Researcher: Which surface does this nanobody cover on its target, a Roadblock/LAMTOR2 domain-containing protein from an Acidobacteriota bacterium?

The target sequence is: MISGDKSVFDQILNSIKEKDLGFDNILIVDSDGIIIEKLDTHESDDTIAAECAGLFKETNRLSDEVALGETAFVQIQFSDKNLLISHVGKGYLMIGVQGDDRQLARSKFWLKVKSIQSLCIIES

The starting nanobody is: QVQLQESGGGLVQAGGSLRLSCAASGSDLNILFQDWDRQAPGKQRELVATIVSNGKAFYADSVKGRFTISRDNAKNTVYLQMNSLKPEDTAVYYCNAAVRGRSGRFGFYWGQGTQVTVSS

Predicted starting complex, target first:
Amino acid sequence: MISGDKSVFDQILNSIKEKDLGFDNILIVDSDGIIIEKLDTHESDDTIAAECAGLFKETNRLSDEVALGETAFVQIQFSDKNLLISHVGKGYLMIGVQGDDRQLARSKFWLKVKSIQSLCIIES
Amino acid sequence: QVQLQESGGGLVQAGGSLRLSCAASGSDLNILFQDWDRQAPGKQRELVATIVSNGKAFYADSVKGRFTISRDNAKNTVYLQMNSLKPEDTAVYYCNAAVRGRSGRFGFYWGQGTQVTVSS
């Protein structure tokens, strides 16, 4: 059965692609680190999904220890690329791999907007 | 199946206000989120505001503090209250909606748009 949820996630990711924000890829990942949908196919996709899910859990473990609240967004700047992790809700993540960071603020904004919309789909 | 009809556009002086409405009609209206977008001549279409089914709203930086999106669930109507309008707000405003059918299929729907013109 082709899920209507998959089709809508595809549209959500393509709406970000159309803004030309410098993303090399964008993934939607469930709470177990499994890719639900992705904008493009790269060799490292499964590794990025699993490692980001693990990292997100560690940030929540830190927050539980010192009462910082739920992790909402993680930004990691590497020398060559940025990794942006938006919490969709219920442990689901929207992960952006970005090579061109000249539009980083817009990128964060759009990932958050599309995360809110994605949560509505998941909860529906 | 779902039809969206925008209204409330028009000509207004800078500093003025307008309220846009977007009425949704059709069967099986399980609306998950609704957006207001706008497109000025020669420009790309941009998000103005979005509202999700639980009432949470998100706004573009260019309109924060001036525009308010709201929804009347009884009427299946979303509103955009636009205050302190600037000439830069001149655009065609479109509403759109993401709707889930009973089969689990999703559809995205757009209205025809309503013109807003802000004179200096």

Modeller: It covers a largely helical face formed by segments near the two ends of the target chain. Every structure and binding effect here is computed, not measured. The target offers hydrophobic side chains, including V8, F109, W110, V113, I116 and I121, alongside polar Q11 and Q117. Binder F33 lies against target Q117, while binder D35 and T50 hydrogen-bond to it. Numbering runs sequentially along each chain, without an antibody scheme.

Researcher: Call the best design at any point the parent sequence. How does a candidate with L32P in CDR1, F58N in CDR2 and F108L in CDR3 compare with it?

Modeller: The combination is predicted to be neutral, so the parent sequence stays. Binder P32 keeps target I121 and trades S124 for C120. Binder F58 spans target F109, K112, V113 and I116, whereas the small, polar asparagine reaches only V113. Binder L108 meets target V8 and Q11, as the phenylalanine does. Individual gains and losses could be cancelling.

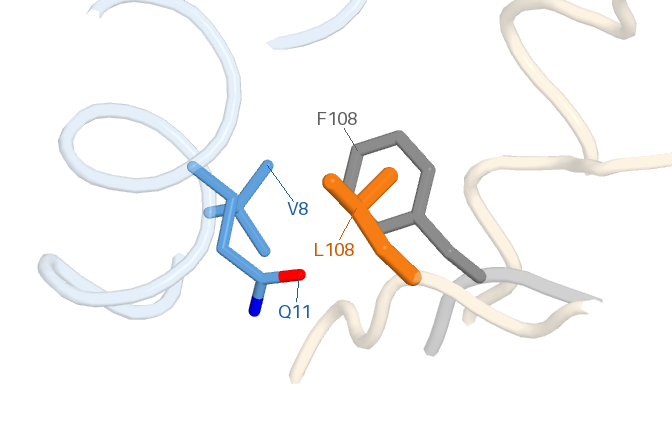
F108L beside target V8 and Q11, with the old side chain gray, the new one orange and target residues blue. Throughout, dashed lines are the polar contacts of just the one model drawn; the description keeps to bonds found in a majority of the models.

Researcher: What about F33H in CDR1, with F106N and F108Y in CDR3?

Modeller: Predicted binding is far weaker, and the candidate is dropped. In the parent sequence, F33 rests on target Q117, F106 on target G4, D5, V8 and I121, and F108 on target V8 and Q11. All three replacements are more polar, which may undermine that packing, but the candidate cannot be placed reliably on the target.

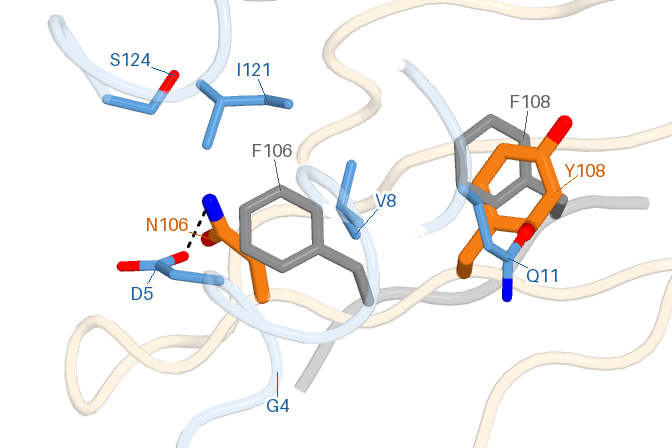
F106N and F108Y with target G4, D5, V8, Q11, I121 and S124.

Researcher: And F33H alone?

Modeller: It is predicted to be severely damaging, and is not kept. This substitution is enough to leave the binding arrangement uncertain. Histidine is aromatic but smaller and more polar, so it may be a poor cover for target Q117.

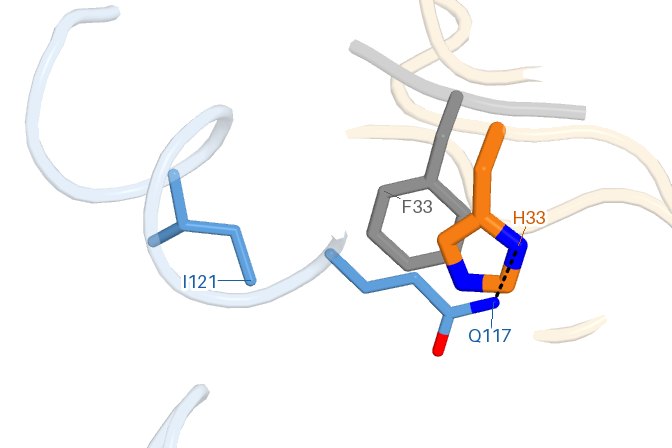
F33H with target Q117 and I121.

Researcher: What does K56P do in CDR2?

Modeller: It is predicted to be tolerated, leaving the parent sequence unchanged. The lysine only grazes target I116 and the proline makes no lasting contact, so there appears to be little to lose.

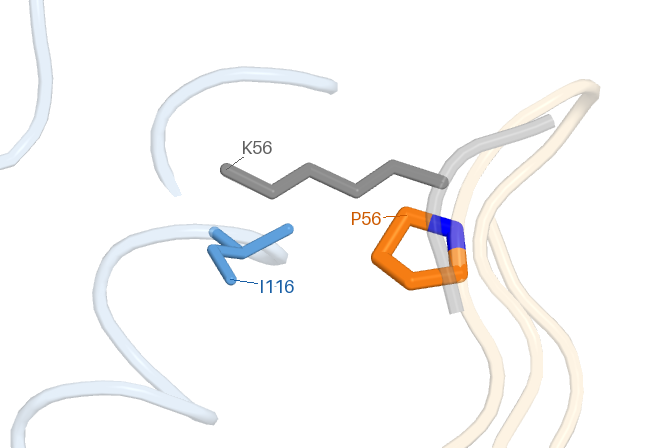
K56P with target I116.

Researcher: How does F33M fare?

Modeller: This is a far poorer predicted binder, with no dependable placement, and is set aside. Methionine is hydrophobic, but flexible and without a ring. Together with the histidine result, that suggests the packing against target Q117 benefits from a side chain that is both flat and nonpolar.

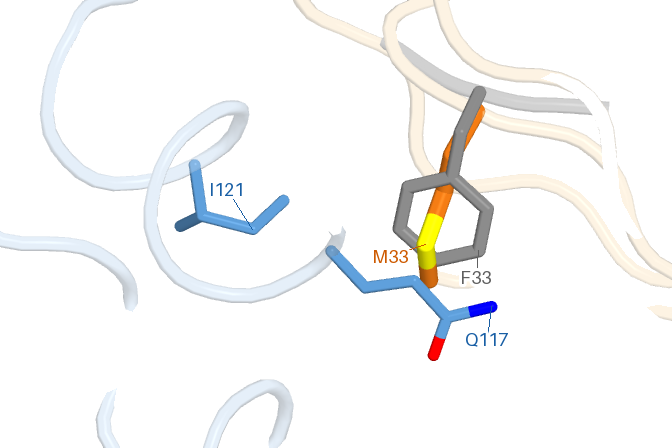
F33M with target Q117 and I121.

Researcher: What happens with F106L in CDR3?

Modeller: Predicted binding is stronger, and this candidate becomes the parent sequence. The phenylalanine's broad contact with target G4, D5, V8 and I121 gives way to leucine against V8 and a backbone hydrogen bond to target Q11. Binder L32 also loses target I121. The smaller hydrophobic side chain may let the loop sit more comfortably against the helix, despite touching less of the target.

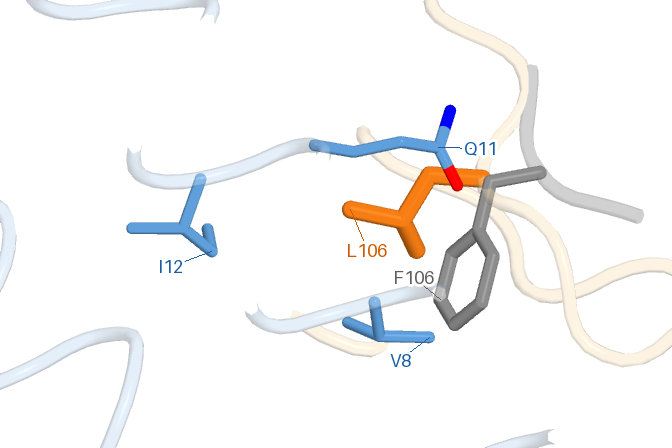
F106L with target V8, Q11 and I12, the old binder overlaid on the new pose.

Researcher: Suppose V52L and K56R in CDR2 come with A98M in CDR3?

Modeller: Together they are predicted to be deleterious, so the parent sequence stands. Binder V52 contacts target I116, Q117 and C120, but the leucine keeps only I116, which binder R56 meets more lightly than the lysine does. Binder M98 reaches target I121, where alanine has no stable contact. The nanobody shifts, bringing its F33 onto target I121 and its R100 onto target S124. These additions apparently do not offset the costs.

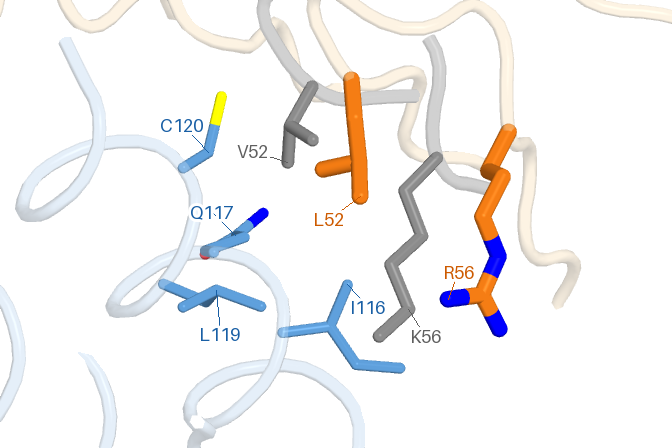
V52L and K56R with target I116, Q117, L119 and C120.

Researcher: What does A98M do by itself?

Modeller: It gives a poorer predicted binder and is not adopted. The methionine only brushes target Q11. In this setting, it may add bulk without finding a good place to pack.

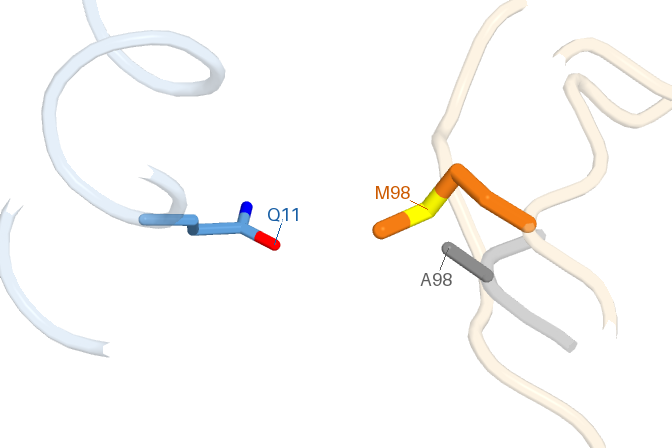
A98M with target Q11.

Researcher: And R100N with G104N, both in CDR3?

Modeller: Predicted binding is weaker, so neither carries forward. Binder R100 loses its salt bridge to target D5, and the asparagine just skims target S124. Binder position 104 stays marginal, moving from target G4 and V8 to D5, S7 and V8. Losing the charge or the glycine's flexibility could matter, but the pair does not separate them.

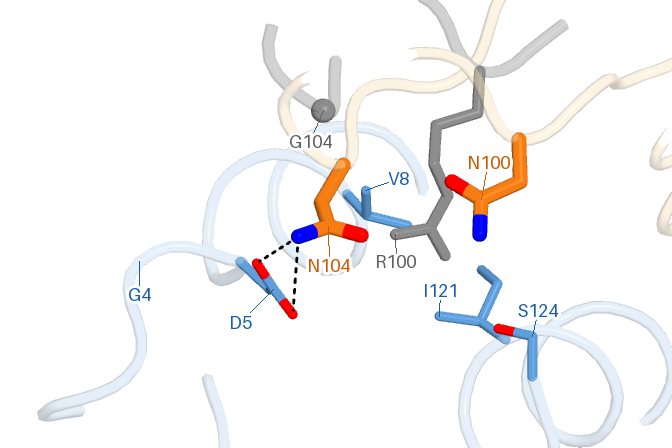
R100N and G104N with target G4, D5, V8, I121 and S124.

Researcher: How about K56D with F108L?

Modeller: The pair is predicted to be neutral and is not retained. Binder L108 settles against target V8 and Q11, where the phenylalanine only grazes Q11. Binder L32 gains target C120 and I121, and binder F33 also gains I121. Meanwhile, binder position 56 loses target I116 and binder V52 loses target Q117. Packing seems to be redistributed without net benefit.

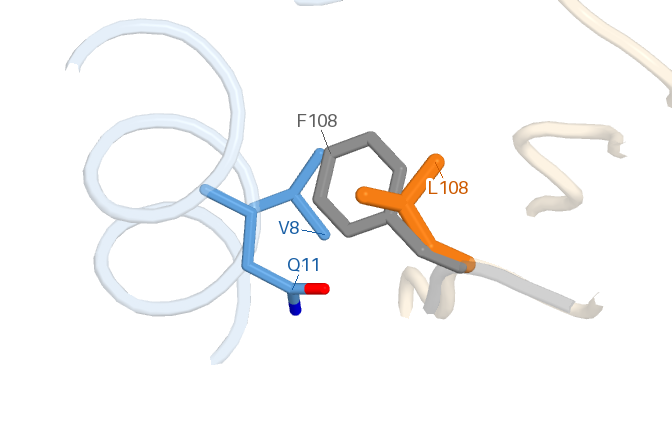
F108L with target V8 and Q11, the old binder overlaid on the new pose.

Researcher: What about V52L and A98M together with G107P in CDR3?

Modeller: That combination is predicted to be beneficial, and all three enter the parent sequence. The nanobody repositions: its L52 keeps only target Q117 of the valine's partners, its M98 lies against target Q11, and its P107 lightly touches Q11, where glycine has no steady contact. Binder L32 and F33 gain target I121, and binder D35 forms a salt bridge with target K114, though binder L47 leaves target F109. Proline restricts the backbone and may favor a loop shape that accommodates the methionine.

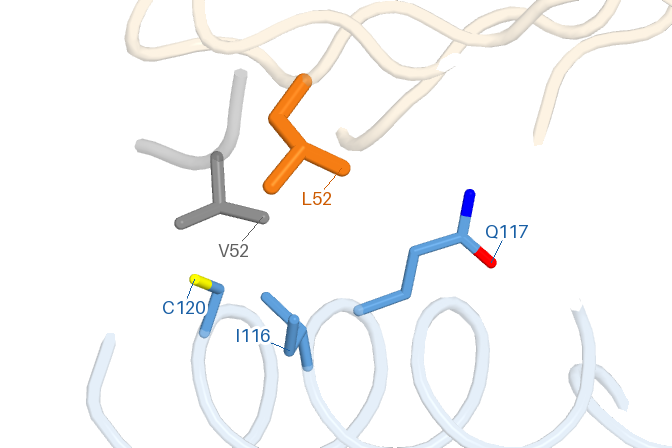
V52L with target I116, Q117 and C120.

Researcher: What does K56R do on this background?

Modeller: It is predicted to be tolerated, and lysine stays. Arginine keeps the charge and just reaches target I116, while lysine has no steady partner here. This candidate differs from the poorer V52L, K56R and A98M combination only by G107P, which points to the proline as decisive in that setting.

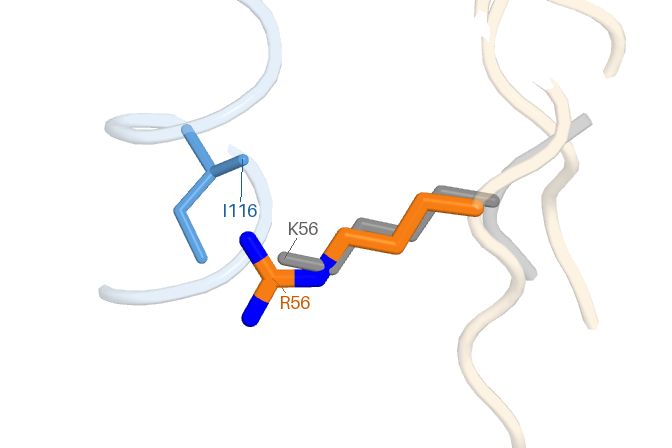
K56R with target I116.

Researcher: And T50I in CDR2?

Modeller: Predicted binding is far weaker, so threonine remains. Its hydroxyl hydrogen-bonds to target Q117. Isoleucine is similarly branched but larger and unable to make that bond, so a lost polar partner or crowding is plausible. No reliable pose emerges to distinguish them.

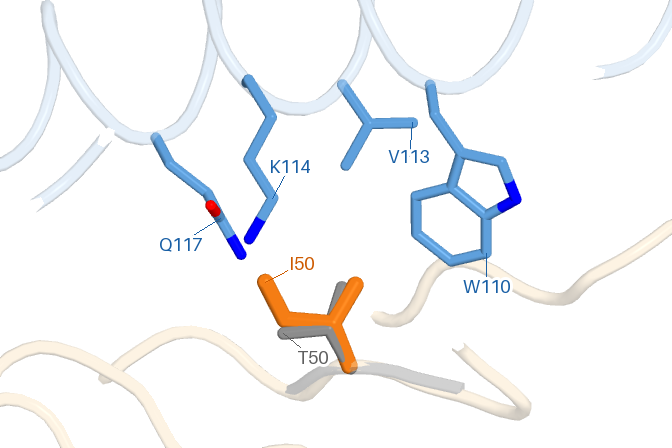
T50I overlaid on the earlier design's pose, with target W110, V113, K114 and Q117.

Researcher: How does F33T with L106Y compare?

Modeller: It is a poorer predicted binder and is discarded. Binder T33 keeps target Q117 and I121 and adds a hydrogen bond to Q117, but lacks the ring's reach to target I12. Binder Y106 keeps target S7 and V8 and adds I121, while losing the backbone hydrogen bond to target Q11. Binder R100 also loses its bond to the target I121 backbone. Less bulk at binder position 33 or more at 106 could be responsible.

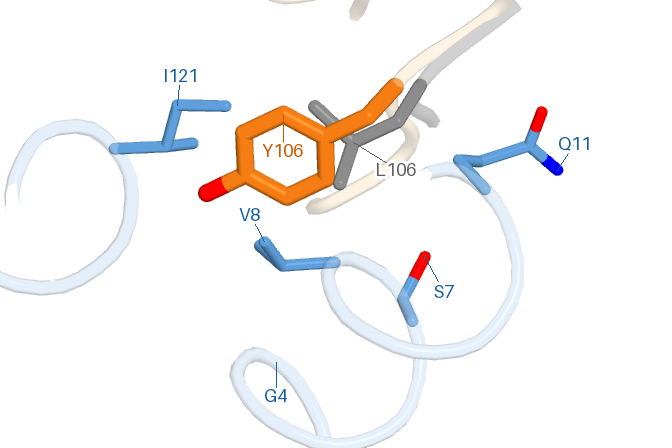
L106Y with target G4, S7, V8, Q11 and I121.

Researcher: What is the effect of F58Y in CDR2?

Modeller: It is predicted to be neutral, and phenylalanine stays. Of target F109, V113 and I116, the more polar tyrosine retains only I116. The framework may compensate, as binder L47 picks up target F109 and V113 and binder E46 meets target R106. However, binder L47 leaves target K19, and binder L106 leaves target S7.

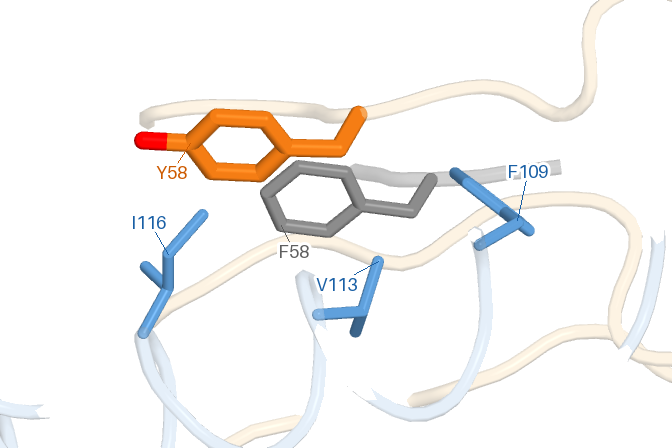
F58Y with target F109, V113 and I116.

Researcher: What about D35N in CDR1 with T50A?

Modeller: The pair is predicted to be strongly deleterious and is rejected. Asparagine lacks the charge for the salt bridge to target K114, and alanine lacks the hydroxyl that bonds to target Q117. Either loss could matter, and the candidate has no trustworthy placement to inspect.

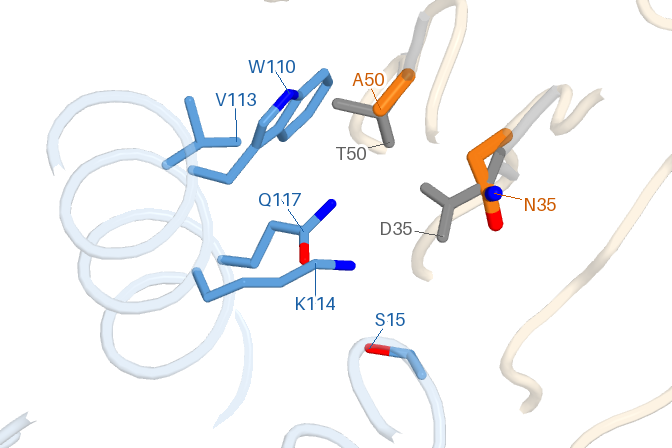
D35N and T50A overlaid on the earlier design's pose, with target S15, W110, V113, K114 and Q117.

Researcher: And L29F in CDR1 with G101F in CDR3?

Modeller: These are predicted to be advantageous together, and both join the parent sequence. Neither position holds a target contact before or after, so direct contacts do not explain the gain. Elsewhere, binder F33 gains target S15, binder D35 forms a salt bridge with target K19, and binder L47 meets target L21, while binder L106 loses its backbone bond to target Q11. An indirect effect on loop shape is possible.

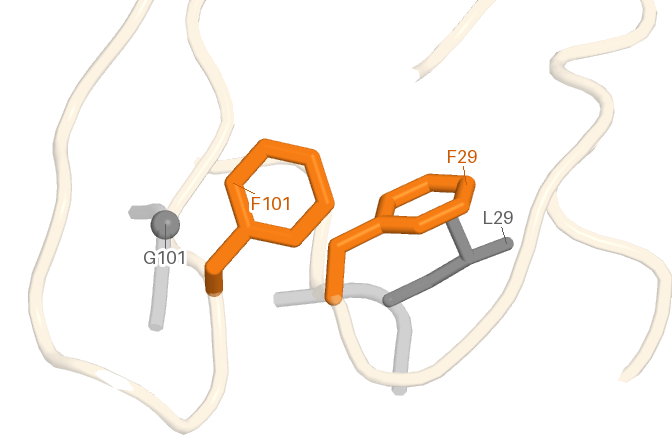
L29F and G101F, with no target residue close enough to be drawn.

Researcher: How does R100Q in CDR3 fare?

Modeller: Predicted binding is about the same, and arginine stays. It hydrogen-bonds to target S124 and the target I121 backbone, whereas glutamine makes no persistent contact. Those bonds near the target's chain end may add little because water can replace them.

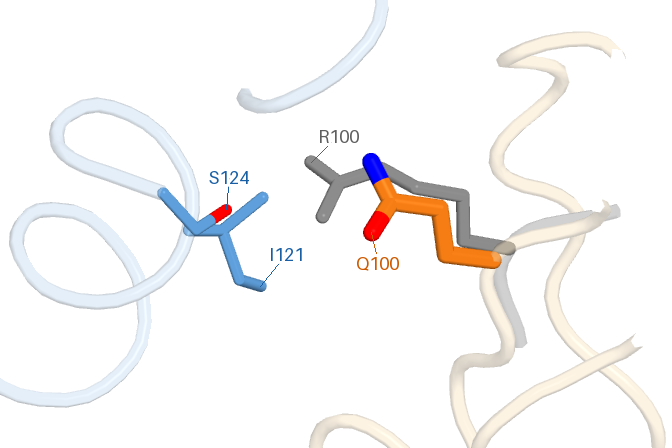
R100Q with target I121 and S124.

Researcher: Which candidate is best overall?

Modeller: The one carrying L29F, V52L, A98M, G101F, F106L and G107P. It is a far better predicted binder than the starting nanobody, and its interface is modelled with confidence.

Its sequence is: QVQLQESGGGLVQAGGSLRLSCAASGSDFNILFQDWDRQAPGKQRELVATILSNGKAFYADSVKGRFTISRDNAKNTVYLQMNSLKPEDTAVYYCNAMVRFRSGRLPFYWGQGTQVTVSS

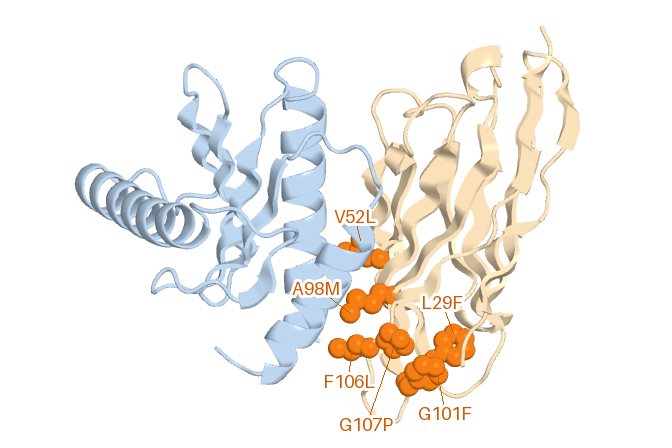
The whole final complex, with the target pale blue, the binder pale orange and side chains that differ from the start as orange spheres.

Researcher: So what does this target want from a binder?

Modeller: The predictions favor surrounding target Q117 with both packing and hydrogen bonds. That means phenylalanine at binder position 33, which also covers target I12, S15 and I121, a small hydroxyl-bearing threonine at 50, and probably aspartate at 35, which also pairs with target K19 and K114. In the final model, binder D37, R45, N96 and W110 gather around target K19 too, although no substitution tests them.

Around that center, the predictions favor hydrophobic contacts: binder L47 on target L21 and W110, binder L52 on target Q117 and C120, and binder M98 on target Q11 and I121. L52 and M98 are favored only in company with binder P107. Leucine is preferred to phenylalanine at binder position 106, and phenylalanines at 29 and 101 help as a pair. Binder positions 56 and 58 are more forgiving, and 100 accepts glutamine. The changes to avoid, by these predictions, are replacing binder F33, removing the polar chemistry of T50 alone or together with D35, and introducing M98 by itself.